Interviewer: The target is a bacterial cyclic nucleotide-binding domain-containing protein, with this sequence: MSELARIETVVFLQSVDVFSYCKAEEVLRIAAIAQERSVAAGEKIYSANEPAEAMFCVVRGSVKVEPGNGETKIVGPLATFGGVDILRSRLRTTSATAETDTLLLAIESDDLFDLLSNNIEIVKALFRHLIERFQHE

The starting design is a 75-residue minibinder: SDFIRKIIEAIIDLIIEALESGASISSLKEKAKKKFGDGDDDDDFEEDFYDDFDDKSDAKKAVKKLIKIFFDLLD

Where do they meet?

Designer: Mostly along target helices, where V84, L87, F113, L116, I120, V123, F127, L130, I131 and F134 form a hydrophobic surface bordered by charged R88, R90 and D110. The binder's first and third helices supply most contacts. Residues numbered above 75 are always the target's. All structures and binding outcomes here are computed, not measured.

Interviewer: What happens with R5G, E9D and L73K?

Designer: The design ranks far lower, with no reliable placement on the target. In helix 1, R5 pairs with target D110 and E9 hydrogen-bonds to S89; in helix 3, L73 covers F127, R128 and I131. Flexible glycine, a shorter acid and a charge beside hydrophobic groups could each contribute.

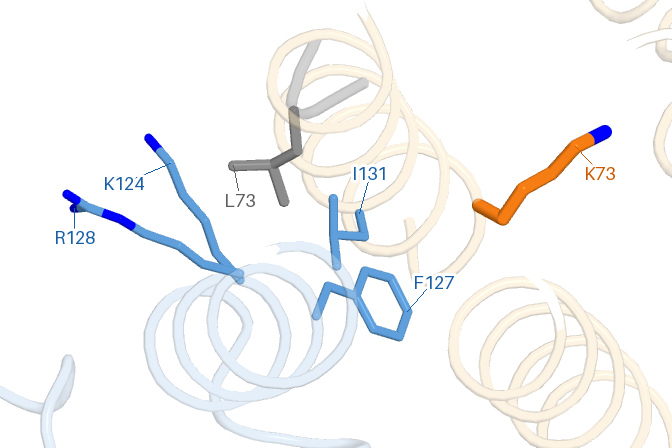
L73K is laid onto the earlier pose near K124, F127, R128 and I131, with the old side chain gray, the new one orange and target residues blue. Here and below, any dashes link polar atoms that lie close in one sampled model; the text follows the consensus of the predictions, so the two can differ.

Interviewer: And I8Y?

Designer: Predicted binding is reduced. Tyrosine keeps this helix 1 position's contacts with target F113 and L116, adds S117 and V123, and hydrogen-bonds to the L116 backbone. However, binder I11 and I12 lose F127, and I25 loses F134, suggesting that the ring displaces neighbouring packing.

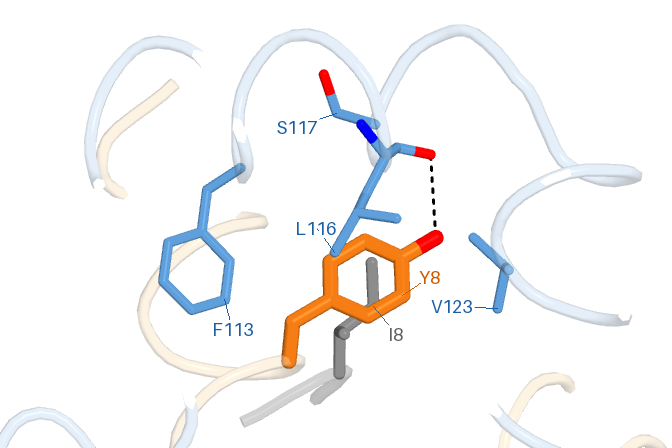
I8Y is shown with target F113, L116, S117 and V123.

Interviewer: What about I16V?

Designer: Predicted binding is essentially unchanged. Valine, like isoleucine, reaches target V84 and R88 from helix 1, so the extra carbon seems dispensable. The starting design remains the incumbent.

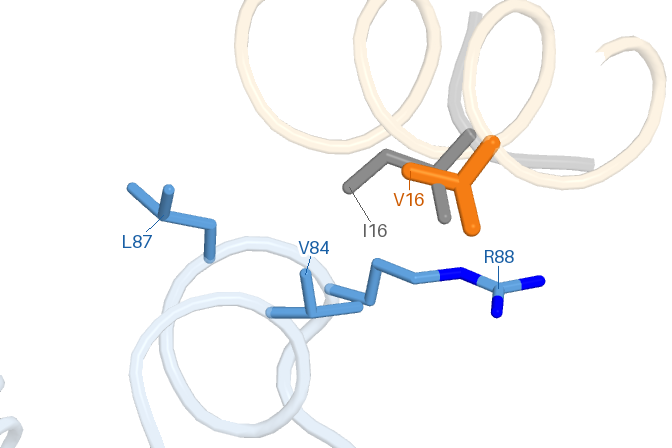
I16V is shown with target V84, L87 and R88.

Interviewer: How do S1N, D13E and I16Y fare?

Designer: This design is predicted to bind more tightly and becomes the incumbent. Y16 keeps target V84 and R88 and extends to L87 and L130. E13 retains the R88 salt bridge but drops R90, while terminal N1 only grazes S117, as serine does. The ring's wider hydrophobic coverage is a plausible cause, though the edits are not separated.

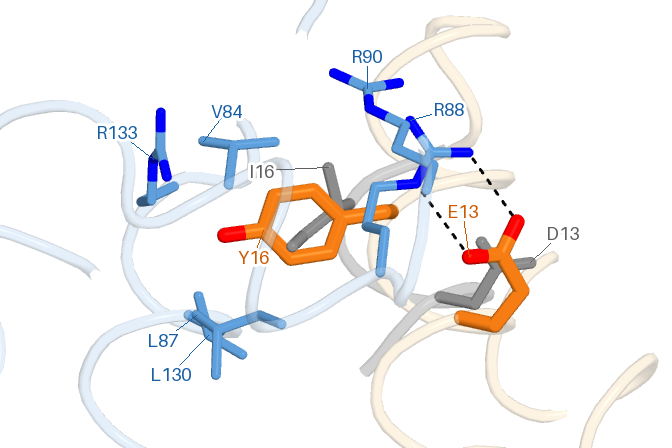
I16Y and D13E are shown with target V84, L87, R88, R90, L130 and R133.

Interviewer: What do I11A, E13Q and S26R do?

Designer: They are predicted to weaken binding greatly, and the binder's placement becomes uncertain. In the incumbent, I11 rests against target F127, E13 pairs with R88, and S26 in helix 2 hydrogen-bonds to E137. Lost bulk, lost charge or disturbed hydrogen bonds might be responsible.

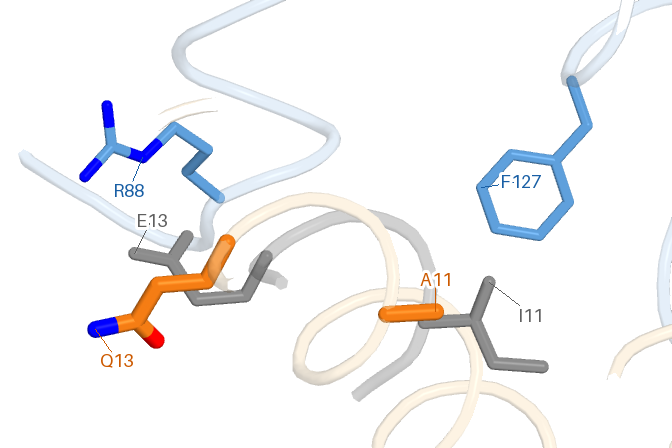
I11A and E13Q are shown with target R88 and F127.

Interviewer: And I4M?

Designer: It ranks about level with the incumbent. Either side chain meets target S117 from the start of helix 1. Binder K65 gains contact with I120, without evident benefit.

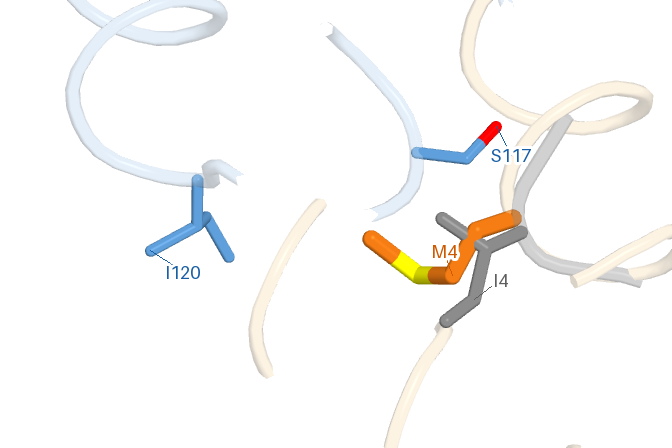
I4M is shown with target S117 and I120.

Interviewer: What comes of E13Q, A18Q and L19F?

Designer: The design ranks far worse. Along helix 1, neutral Q13 only brushes target R88, Q18 gives up alanine's contact with F134, and F19 keeps F134 but loses R133. Binder Y16 also loses L87, and L66 loses I120 and V123. The interface appears to loosen broadly, with no single edit clearly responsible.

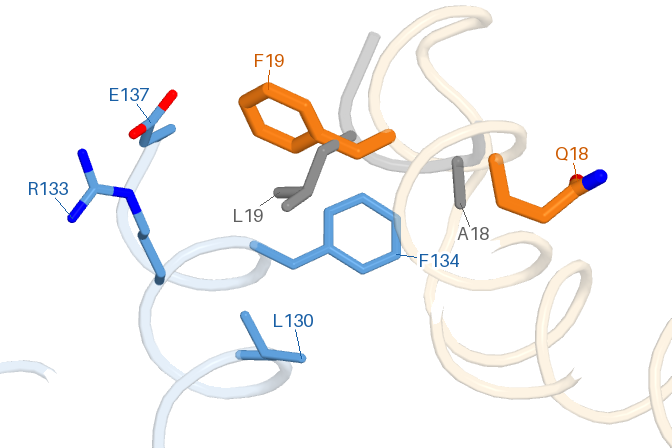
L19F and A18Q are shown with target L130, R133, F134 and E137.

Interviewer: How about E13Q, E20Q and K65L?

Designer: Predicted binding is greatly reduced, and no dependable complex emerges. E13 and E20 both form salt bridges to target R88, which glutamine cannot do, while K65 in helix 3 only skims I120. Removing the charge around R88 is a reasonable suspect, but K65L cannot be excluded.

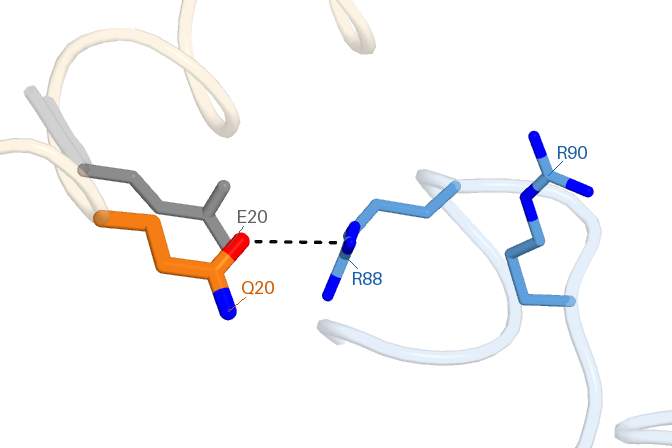
E20Q is shown with target R88 and R90.

Interviewer: And E9K?

Designer: Predicted binding holds steady. Lysine loses the hydrogen bond to target S89 but still lies against F113, probably through its hydrocarbon stem. Binder R5 gains a salt bridge to D114, while I12 loses L130. Position 9 apparently accepts either charge.

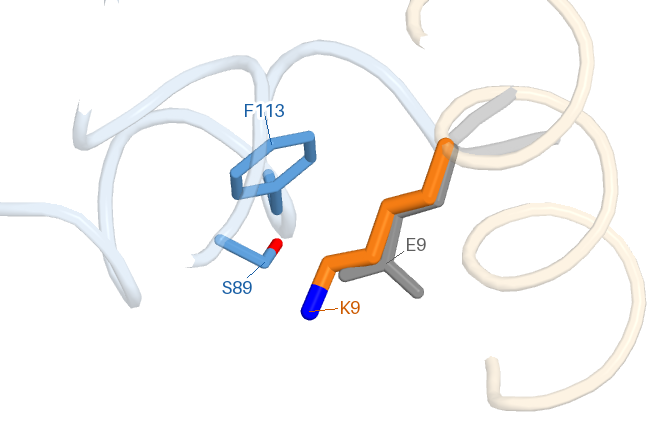
E9K is shown with target S89 and F113.

Interviewer: What does V63A do?

Designer: It leaves the ranking about the same. Neither side chain at this helix 3 position makes lasting contact with the target, which probably explains the indifference.

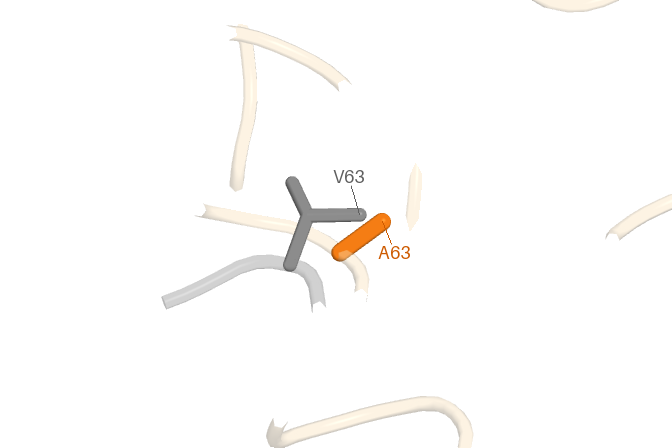
V63A is shown with no target residue close enough to draw.

Interviewer: What about I11V, L28A and L74H?

Designer: This design is predicted to bind much more weakly. V11 still meets target F127, and A28 in helix 2 still meets F134, but H74 at the end of helix 3 hardly reaches I131. Binder I12 and L66 also lose hydrophobic contacts, despite gains by I15 and K65. Smaller or more polar side chains may together undermine the packing.

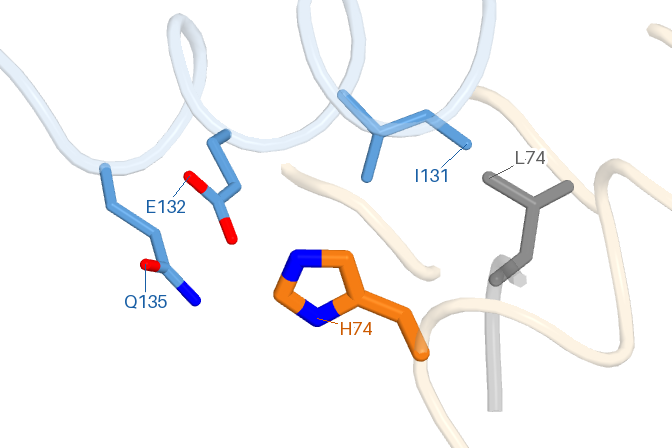
L74H is shown with target I131, E132 and Q135.

Interviewer: And S24G?

Designer: Predicted binding is about the same. This loop serine only grazes target F134 and E137, and glycine still grazes F134, so there seems little to lose.

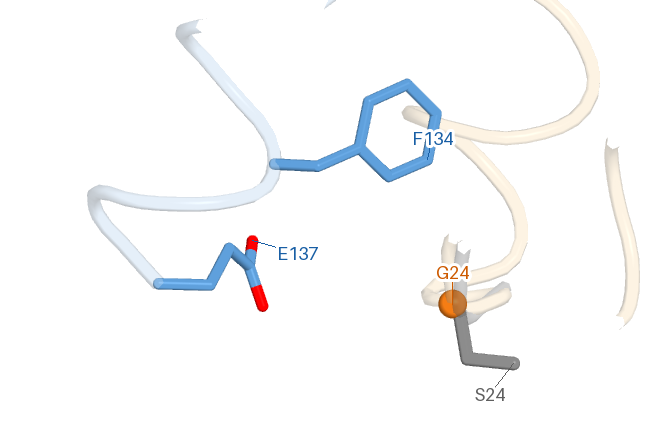
S24G is shown with target F134 and E137.

Interviewer: How does E20Y fare?

Designer: It ranks much like the incumbent. Tyrosine trades the salt bridge to target R88 for packing against V84 and R88, while binder E13 picks up R90. These gains may offset the loss, so an acid at position 20 looks optional with E13 present.

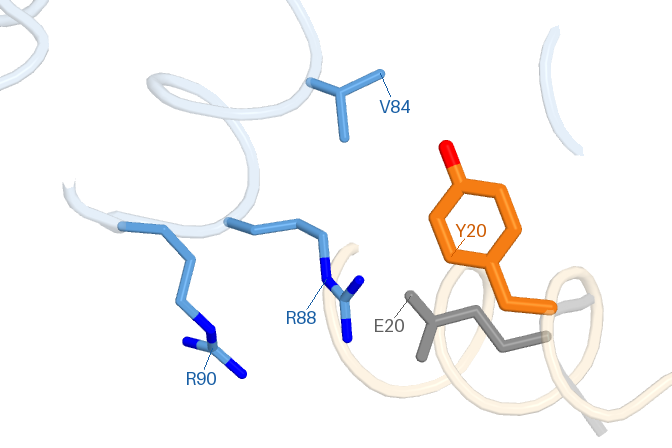
E20Y is shown with target V84, R88 and R90.

Interviewer: What happens with I25R?

Designer: Predicted binding hardly changes. In helix 2, isoleucine lies against target F134 and makes a backbone hydrogen bond to E137. Arginine instead brushes I131, E132 and the stretch from F134 to E137, and binder I12 loses L130. The contacts do not explain why this costs so little.

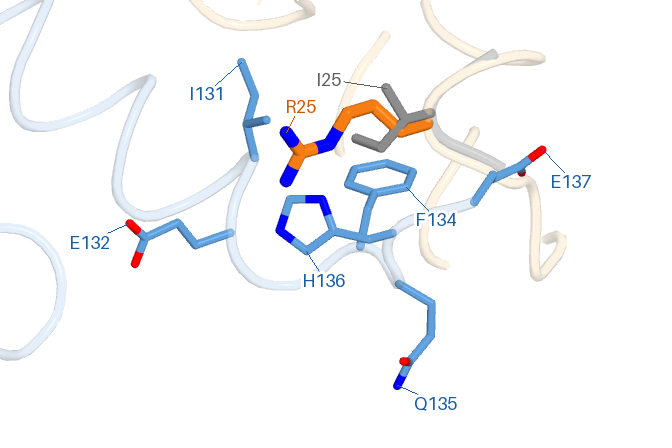
I25R is shown with target I131, E132, F134, Q135, H136 and E137.

Interviewer: And L74N?

Designer: The design ranks lower. Leucine covers target I131, whereas the shorter, polar asparagine makes no lasting contact. Binder I25 moves against I131, but L66 loses I120. Together with the histidine variant, this suggests that position 74 needs a hydrophobic side chain.

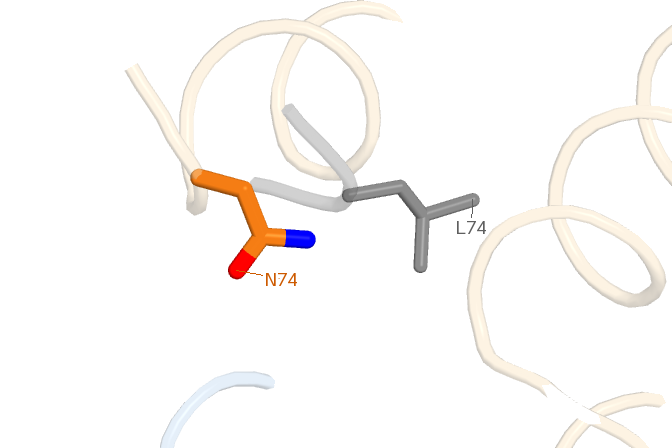
L74N is shown with the old binder laid onto the new pose and no target residue close enough to draw.

Interviewer: What do Y16I, I25H and L66Y do?

Designer: Predicted binding is sharply reduced. I16 gives up target L87 and L130. H25 keeps F134 but loses the backbone bond to E137, while Y66 in helix 3 retains I120 and V123. The result fits a useful role for Y16, although histidine or the added bulk at 66 could also matter.

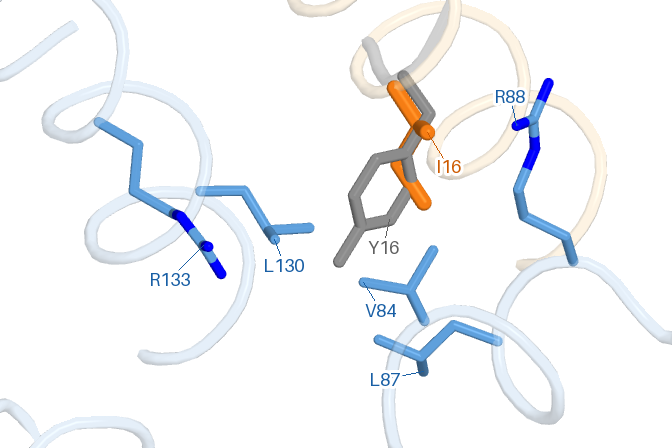
Y16I is shown with target V84, L87, R88, L130 and R133.

Interviewer: How about L66I?

Designer: Predicted binding is improved, and this design becomes the incumbent. Isoleucine keeps target I120 and exchanges V123 for F127. The two side chains have the same size and similar hydrophobicity, so branching nearer the backbone probably gives a better fit.

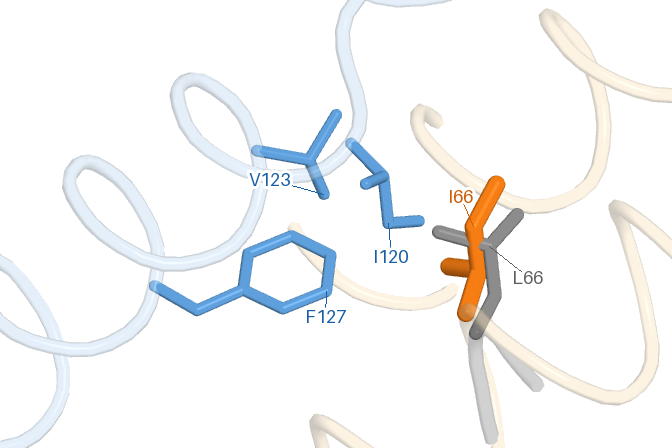
L66I is shown with target I120, V123 and F127.

Interviewer: And S24T?

Designer: It ranks neither clearly higher nor lower. Serine skims target F134, and threonine also skims E137. Binder I8 gains V123 and K65 gains I120, to no evident effect. The loop position again looks permissive.

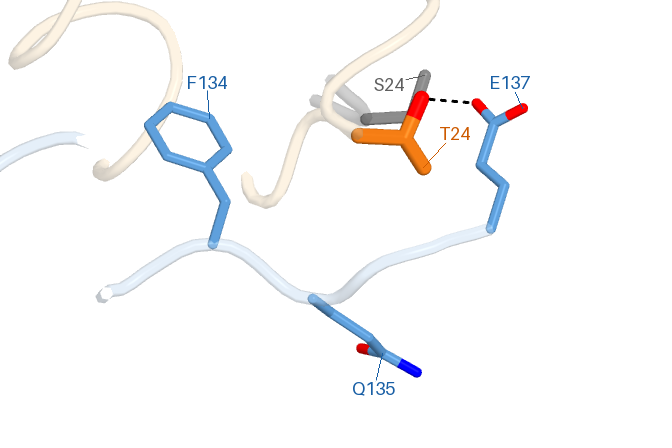
S24T is shown with target F134, Q135 and E137.

Interviewer: What comes of I25K, S57D and F70L?

Designer: Predicted binding is roughly unchanged. K25 still lies against target F134, and position 57 in helix 3 stays clear of the target. L70 keeps F127 but loses I131, and binder I66 loses I120. New contacts from I15 to F127 and F134, and from L73 to K124, may compensate.

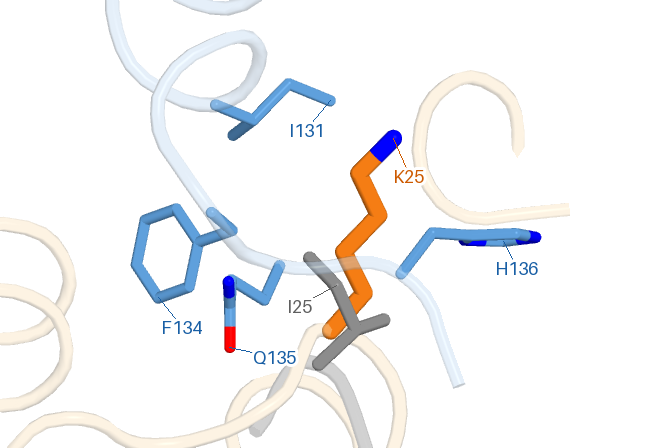
I25K is shown with target I131, F134, Q135 and H136.

Interviewer: Which design ranks highest overall?

Designer: The one carrying S1N, D13E, I16Y and L66I. It ranks far better than the start and has a confidently predicted interface. Its sequence is: NDFIRKIIEAIIELIYEALESGASISSLKEKAKKKFGDGDDDDDFEEDFYDDFDDKSDAKKAVKKIIKIFFDLLD

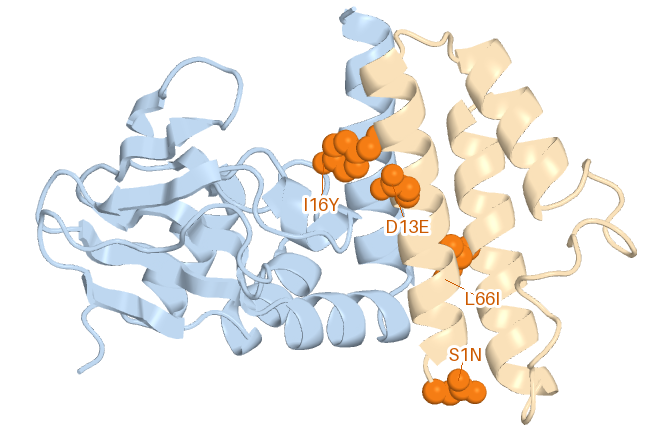
The final complex shows the target in pale blue and the binder in pale orange, with side chains that differ from the start as orange spheres.

Interviewer: What does this target want from a binder?

Designer: The predictions favor continuous, well-fitted hydrophobic coverage. In binder helix 1, I8 covers target F113 and L116, I11 meets F127, I12 and I15 meet L130, and A18 and L19 meet F134. The best design also spreads Y16 across V84, L87, R88 and L130. In helix 3, the predictions favor isoleucine at 66, against I120 and F127, and leucine at 74, against I131, with hydrophobic residues at 69, 70 and 73 between them.

At the border, they favor keeping an acid at 13 for target R88, though every design that removes it carries other edits too. The same caution applies to keeping R5 opposite D110. Binder positions 4, 9, 20, 24, 25 and 63 tolerate the single edits tried. The predictions argue against tyrosine at 8, a polar residue at 74, and combinations that shrink several hydrophobic side chains or neutralize both acids facing R88.